The target is a large repetitive protein from Salmonella, or possibly a single domain of it.

Target sequence: MKKLTSMELDLIAGSGIGLGDALEDVAEAIIEIAHGGDGGIALGEALDHAPAEHITHSGVTHDKDILNIDMISANMDMHDILFHHGNSAGLQKDLNALTADQRVHYDVHLGGYLAGPGTLFHDDVQVKKDPDILNIDTYSANLDRSEILSGHATPSDQTDINQLVHDHRTHYDVKEGKFVAGPGER

Its site is a mostly hydrophobic helical surface bordered by strands and histidine-bearing loops. A 93-residue minibinder lay against it, chiefly through its first helix.

Starting design: DSKFEKIYLAALIGLNLIMQNIDDPEEKVKDFLSLVETVKEAMGLDEEKVEKLKEEIEEKAKKSDDKRYVLGLAFKKLMEMAKEKDEEEKAEQ

Backbone model:
């Protein structure tokens, strides 16, 4: 049997060994790209085609493994928006849906998507519909973004962003490179 | 996709896997430095510039509790080097 199931991958990853294999695969993809291959595309395809079965073993948390797949998918969508312009609206809808479902969030320090909703002040979702409030919240998120990018971040700047996104007040628009009011189209 | 665009995606996935799945800050830095070396070799980046970047990462990581900021900035600098190199190779073709 050449192909590991999602359960087998999670058992390996539960020991920490699976992460080392994934990083090795990334390095191999980079090397293949250097030699004119499609290692980066092949890495993405291999990860996309891996069995995506949810593993419910009490001694091994599997929300993290499912969210890693979502994180990789979100970063592929972001990459496609940044470099392939032709389908950006549909890809942005995918990102907004994953974000609204608390499966990913955009990290301003890293310039990419991480798994889960990120660090929050509280788990309650506090939706607002007043456009003026959404605009104020979005300006606040973009101020936090500016502080982080300028190196003047406080520890709570990303948490503020995560909370406003979690509350469906704002969302990250990849093409514009900033936060935009409301949860966006999904 | 160009060679740079493929490298960017693979390296970004590597960075995000490191940041999401490693709790030990020293291990985060160690694995990121390995990623830097892999990109350097793959793209033929200037050895002196990359060594300076690696030294900068190690210095800032010792002084910073927020490895996320250090590694994010370093990743952007690394990708700028890779983009510049890719553009140089295209211009020579």
């Amino acid at each position: 049997m050449k192909k590991l199931t999602s359960m087998e991958l999670d058992l390996i990853a539960g020991s920490g060994i699976g992460l080392g294999d994934a990083l090795e695969d990334v390095a191999e993809a980079i090397i293949e790209i250097a030699h004119g291959g499609d290692g980066g595309i092949a890495l993405g395809e291999a990860l996309d085609h891996a069995p995506a079965e949810h593993i419910t073993h009490s001694g091994v948390t599997h929300d993290k493994d499912i969210l890693n797949i979502d994180m990789i998918s979100a970063n592929m969508d972001m990459h496609d928006i940044l470099f392939h312009h032709g389908n950006s609206a549909g890809l942005q809808k995918d990102l907004n849906a994953l974000t609204a479902d608390q499966r990913v969030h955009y990290d301003v320090h890293l310039g990419g998507y991480l798994a889960g909703p990120g660090t929050l002040f509280h788990d309650d979702v506090q939706v607002k519909k007043d456009p003026d409030i959404l605009n104020i919240d979005t300006y606040s998120a973009n101020l936090d973004r500016s502080e982080i990018l300028s190196g003047h971040a406080t520890p709570s700047d990303q948490t503020d962003i995560n909370q406003l996104v979690h509350d469906h007040r704002t969302h990250y628009d990849v093409k514009e490179g900033k936060f935009v009011a409301g949860p966006g189209e999904r | 996709d160009s060679k740079f665009e493929k490298i960017y995606l693979a390296a970004l996935i590597g960075l995000n896997l490191i940041m999401q799945n490693i709790d030990d800050p020293e291990e985060k830095v160690k694995d990121f430095l390995s990623l830097v070396e892999t990109v350097k070799e793959a793209m033929g980046l200037d050895e002196e510039k990359v060594e300076k970047l690696k030294e900068e990462i190690e210095e800032k990581a010792k002084k910073s509790d927020d490895k996320r900021y250090v590694l994010g900035l370093a990743f952007k600098k690394l990708m700028e080097m890779a983009k510049e190199k890719d553009e140089e190779e295209k211009a020579e073709q």

All structures, and all judgments of whether binding rose, fell or held, were computed rather than measured.

## Candidate 1: D66→T

The binder's loop residue D66 only grazed target H109. With threonine there, the modelled interface was about as good, and the starting design was kept. T66 found no steady partner, and binder K76 lost its hydrogen bond to H109's backbone, suggesting that neither contact mattered much.

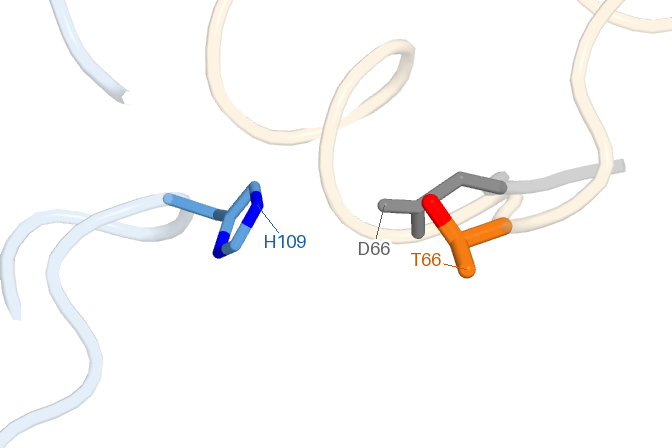
D66→T near target H109, with the old side chain gray, the new one orange and target residues blue. Only one of the repeated predictions is pictured each time, with dashes for its possible hydrogen bonds; a bond that most other predictions lack is treated as absent in the text.

## Candidate 2: L9→M + L17→Y

In the binder's first helix, L9 rested on target M76 and H79, and L17 on target L23 and M71. The modelled interface deteriorated. M9 kept the same partners, but Y17 shifted to target L19, A22 and A46, hydrogen-bonding to A46's backbone. The ring may have been too bulky for leucine's place, though neither replacement was tested alone.

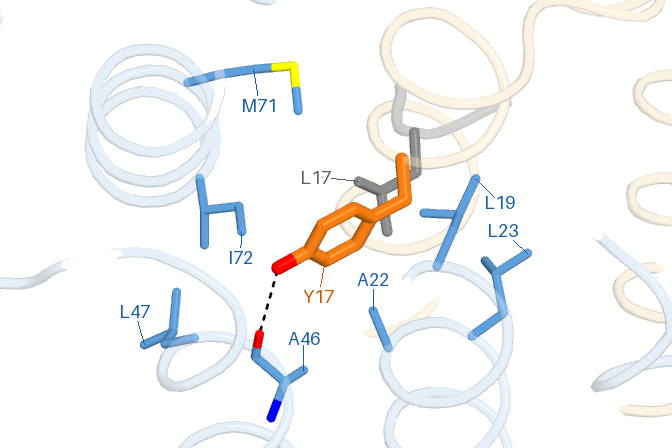
L17→Y among target L19, A22, L23, A46 and M71.

## Candidate 3: A10→D

Binder A10 sat against target I30. This replacement made the modelled interface deteriorate. D10 still touched I30, probably burying a charge on a hydrophobic surface, where little could compensate for the water it shed.

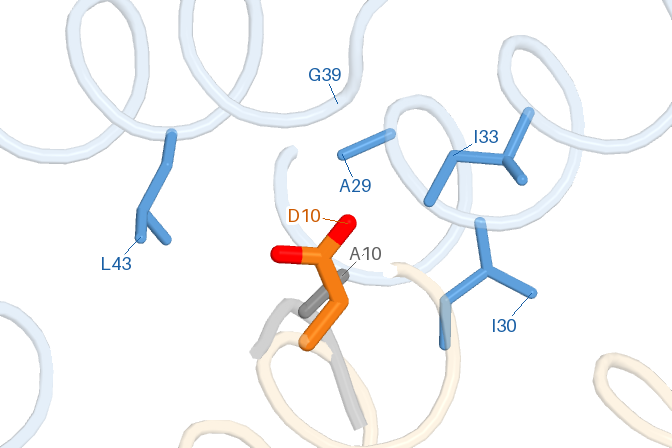
A10→D beside target I30, I33 and L43.

## Candidate 4: K6→I + D66→W

Binder K6 leaned on target I33, while D66 brushed target H109. A large deterioration of the modelled interface followed. The binder could no longer be placed reliably, leaving no contacts to show which replacement was responsible.

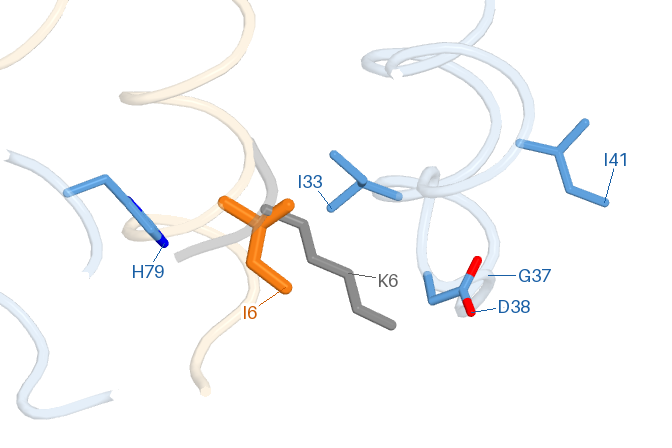
K6→I near target I33, G37 and D38.

## Candidate 5: D1→T

The binder's first residue, D1, lay just within reach of target H79. The modelled interface held steady, and the replacement was not kept. T1 grazed target H85, to which binder E5 gained a hydrogen bond; this edge seemed to contribute little.

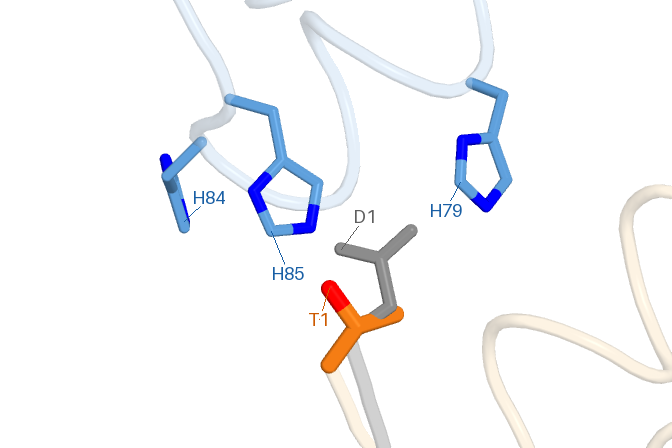
D1→T near target H79, H84 and H85.

## Candidate 6: I18→M

Binder I18 packed against target L23. Methionine left the modelled interface essentially unchanged and was not adopted. It also met L23, so either hydrophobic side chain apparently served.

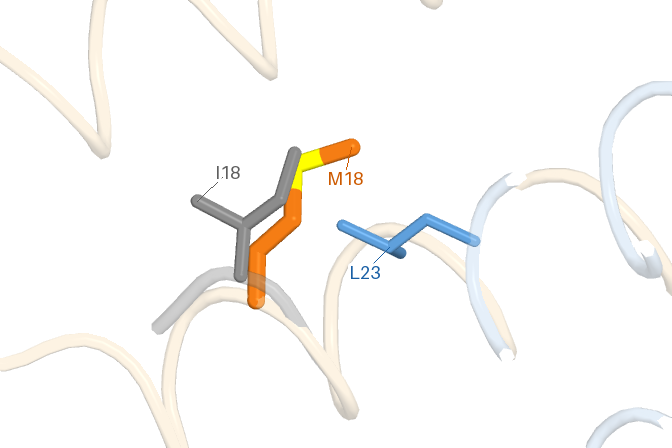
I18→M against target L23.

## Candidate 7: I13→V + M19→R

In the first helix, I13 contacted target I72, and M19 contacted target L110. The modelled interface deteriorated sharply, and no trustworthy pose emerged. Valine may have left a gap, or arginine brought charge onto a hydrophobic patch, but the effects could not be separated.

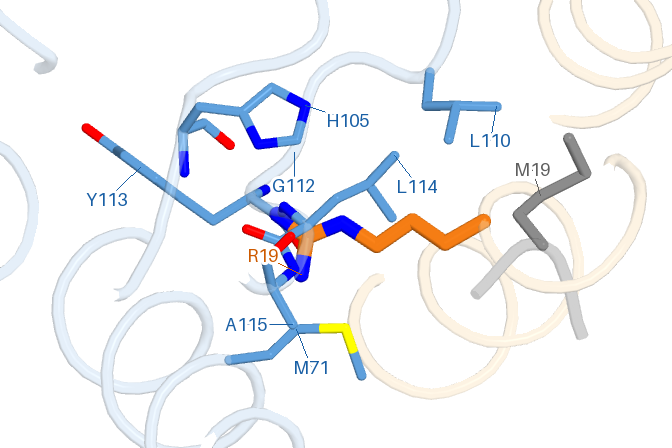
M19→R, overlaid on the earlier design's pose, near target L110, Y113 and L114.

## Candidate 8: K40→A + Y69→E

K40, in the binder's second helix, had no lasting target contact; Y69, in its fourth, lay on target H109. The modelled interface improved, making this the best design so far. A40 stayed clear of the target, E69 only skimmed target H109 and G151, and binder E5 hydrogen-bonded to target H85. These contacts did not explain the gain, and neither replacement could be credited alone.

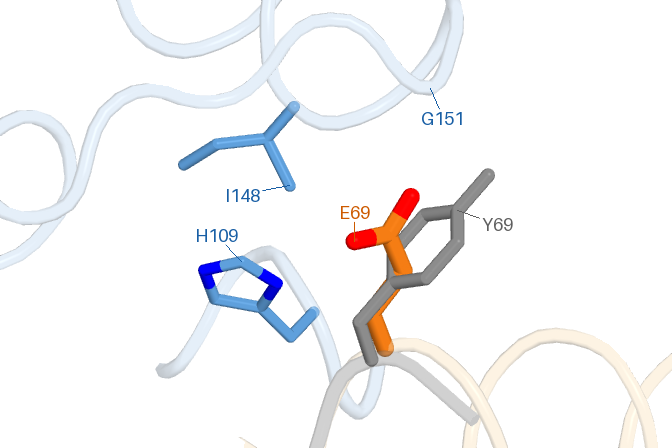
Y69→E near target H109, I148 and G151.

## Candidate 9: F4→K + A11→L + G72→K

Binder F4 packed on target F83, A11 grazed target I30, and G72 lightly touched target H109 and L110. Together, the replacements caused a severe deterioration of the modelled interface. K72 met L110 and formed a salt bridge with target D107, but K4 and L11 had no steady partners. Binder Y8 also left F83, and E5 lost its hydrogen bonds to target H79 and H85. Loosening this end of the first helix plausibly outweighed the salt bridge.

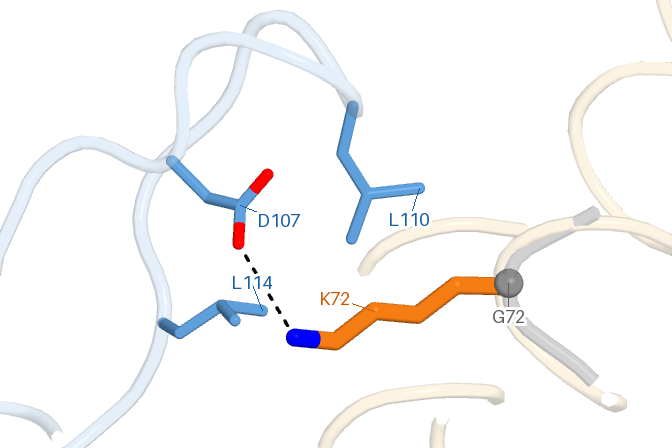
G72→K near target D107, L110 and L114, with the earlier binder overlaid on the new pose.

## Candidate 10: N16→L

Binder N16 touched target M71 and L114 and hydrogen-bonded to target N75 and the backbone of Y113. With leucine, the modelled interface improved, and this became the best design so far. L16 gave up those hydrogen bonds but nestled among target M71, N75, L110, G112 and L114. A buried amide must repay the cost of leaving water, and this largely nonpolar pocket probably suited hydrophobic packing better.

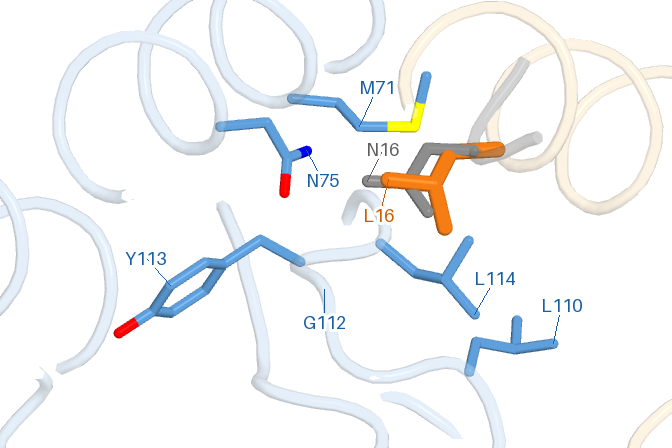
N16→L among target M71, N75, L110, G112, Y113 and L114.

## Candidate 11: K6→R + L17→F + G72→A

Binder K6 contacted target I33 and D38, L17 sat among target L19, L23 and M71, and G72 brushed target H109 and L110. The modelled interface deteriorated greatly. R6 retained only I33, while A72 packed against H109 and L110. F17 kept M71 but traded its leucine partners for target A22, A50 and I72. A ring at binder position 17 was again a suspect, though not an isolated one.

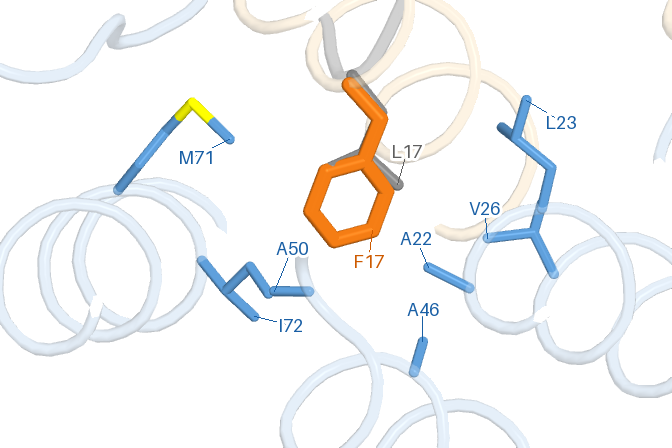
L17→F among target A22, L23, A50, M71 and I72.

## Candidate 12: T38→V + E69→Y

In the binder's second helix, T38 rested on target A27 and I30, while in the fourth, E69 skimmed target H109 and G151. No clear change appeared in the modelled interface, and neither replacement was kept. V38 retained threonine's partners and added target E8, which now lay near the like charge of binder E41. Y69 packed on and hydrogen-bonded to H109, but binder Y8 left target F83. Gains and losses may have cancelled, or both positions may simply have been tolerant.

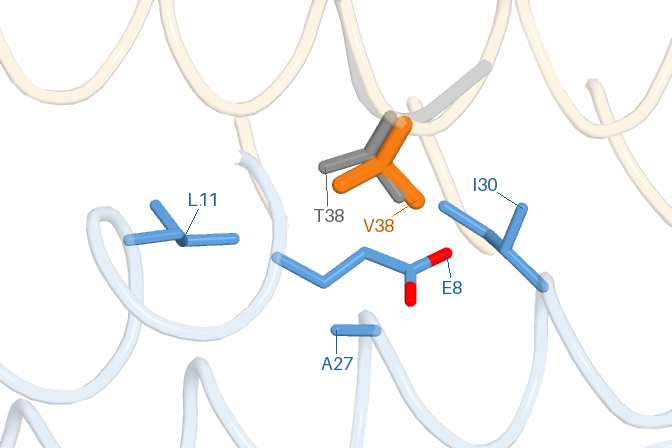
T38→V near target E8, A27 and I30.

## Candidate 13: I13→W + L17→F + E69→Y

Binder I13 met target I72, L17 met target L19, L23 and M71, and E69 grazed target H109 and G151. The result was a large deterioration in the modelled interface. W13 reached target L43, I72 and M76, F17 moved to target A22 and V26, and Y69 packed on H109 and G151. Binder I22 lost target L19. Since Y69 had been tolerated earlier, crowding by the rings in the first helix was the likelier cause.

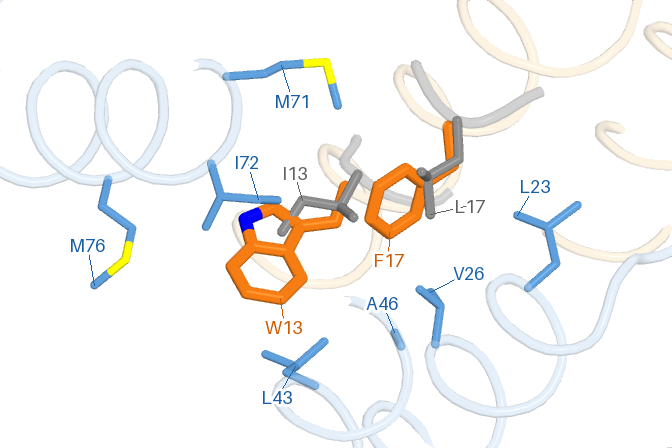
L17→F and I13→W among target L23, V26, L43, I72 and M76.

## Candidate 14: Q20→N

Binder Q20 touched target M71 and A115, hydrogen-bonding to the latter's backbone. The modelled interface stayed about level, so glutamine remained. The shorter N20 lost A115 but kept M71 and made a backbone hydrogen bond with target H54, perhaps an even exchange.

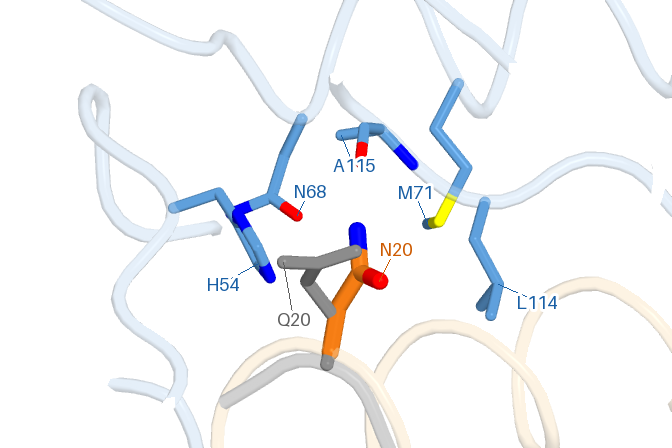
Q20→N near target H54, M71 and A115.

## Candidate 15: M19→V + D66→E + K67→L

Binder M19 lay on target L110, D66 brushed target H109, and K67 had no steady target partner. This combination improved the modelled interface and became the best design so far. V19 contacted both L110 and L114 of the target, while E66 still only brushed H109 and L67 made no lasting contact. A compact valine may have fitted these leucines better, but its share of the gain was not isolated.

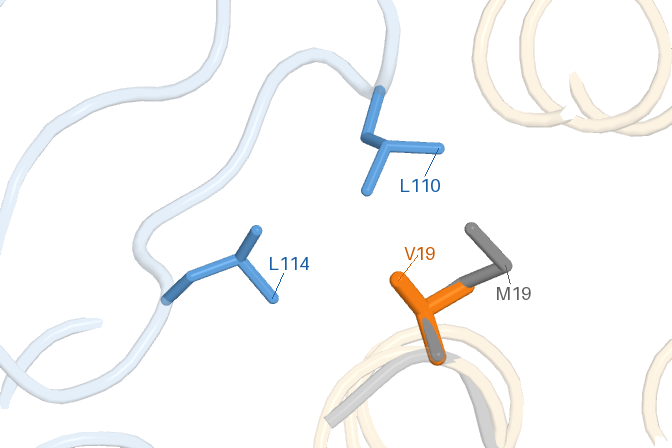
M19→V against target L110 and L114.

## Candidate 16: E66→Q

Binder E66 sat at the fringe of target H109. Removing its charge neither improved nor degraded the modelled interface appreciably, and glutamate was retained. Q66 touched target H109, A153, T154 and P155 only faintly, so charge seemed unimportant here.

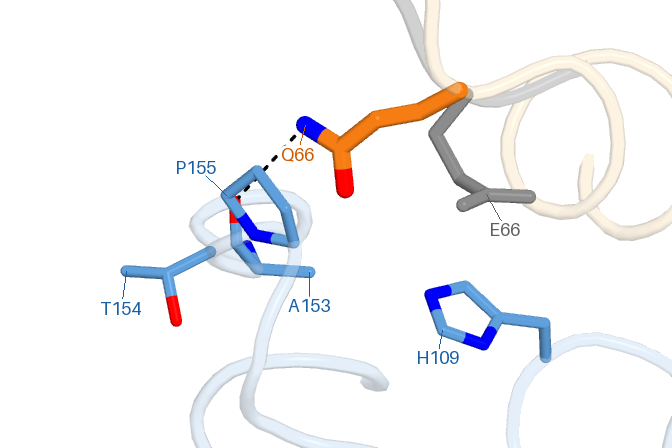
E66→Q near target H109, A153, T154 and P155.

## Candidate 17: L9→V

Binder L9 packed against target M76 and H79. With valine, the modelled interface deteriorated. V9 kept H79 but lost M76; binder L16 also left target N75, and K3 lost its hydrogen bond to target A34's backbone. Valine was probably too short, and new hydrogen bonds from binder D1 to target H79 and H84 did not compensate.

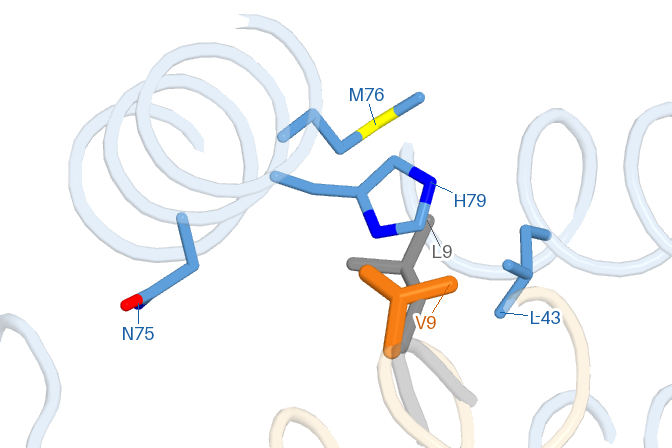
L9→V near target N75, M76 and H79.

## The final design

Candidate 15 was the best overall, carrying N16→L + M19→V + K40→A + D66→E + K67→L + Y69→E. Its modelled interface was confidently predicted and greatly improved over the start.

Final sequence: DSKFEKIYLAALIGLLLIVQNIDDPEEKVKDFLSLVETVAEAMGLDEEKVEKLKEEIEEKAKKSDELREVLGLAFKKLMEMAKEKDEEEKAEQ

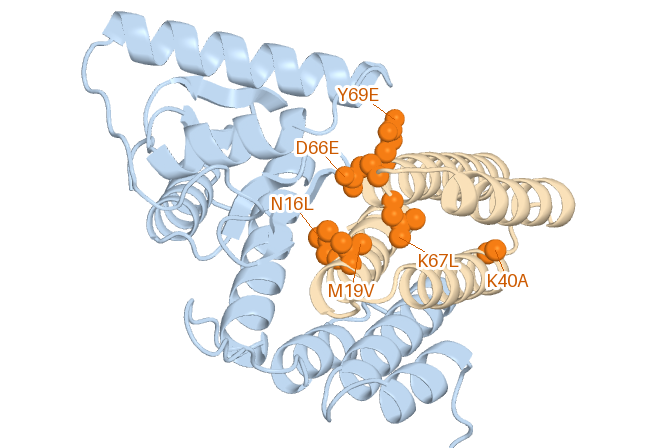
The final complex, with the target pale blue, the binder pale orange and side chains differing from the start as orange spheres.

## What this target wants

The predictions favored a first helix bearing well-fitted aliphatic side chains. The clearest evidence was for leucine at binder position 16, beside target M71, L110 and L114, and for leucine over valine at 9, reaching target M76. A small, uncharged residue suited position 10, facing target I30. Combined replacements gave weaker support for isoleucine at 13, leucine at 17, valine at 19 and keeping F4 and Y8 near target F83.

Polar contacts persisted around this core: binder Q20 with target A115, N21 with target N68, and R68 in a salt bridge with target D107. Binder positions 1, 18, 20 and 66 tolerated conservative changes.

The predictions disfavored aspartate at binder position 10 and, less certainly, aromatic rings at 13 or 17 and arginine at 19. Added hydrogen bonds or salt bridges did not rescue candidates whose hydrophobic packing was disturbed.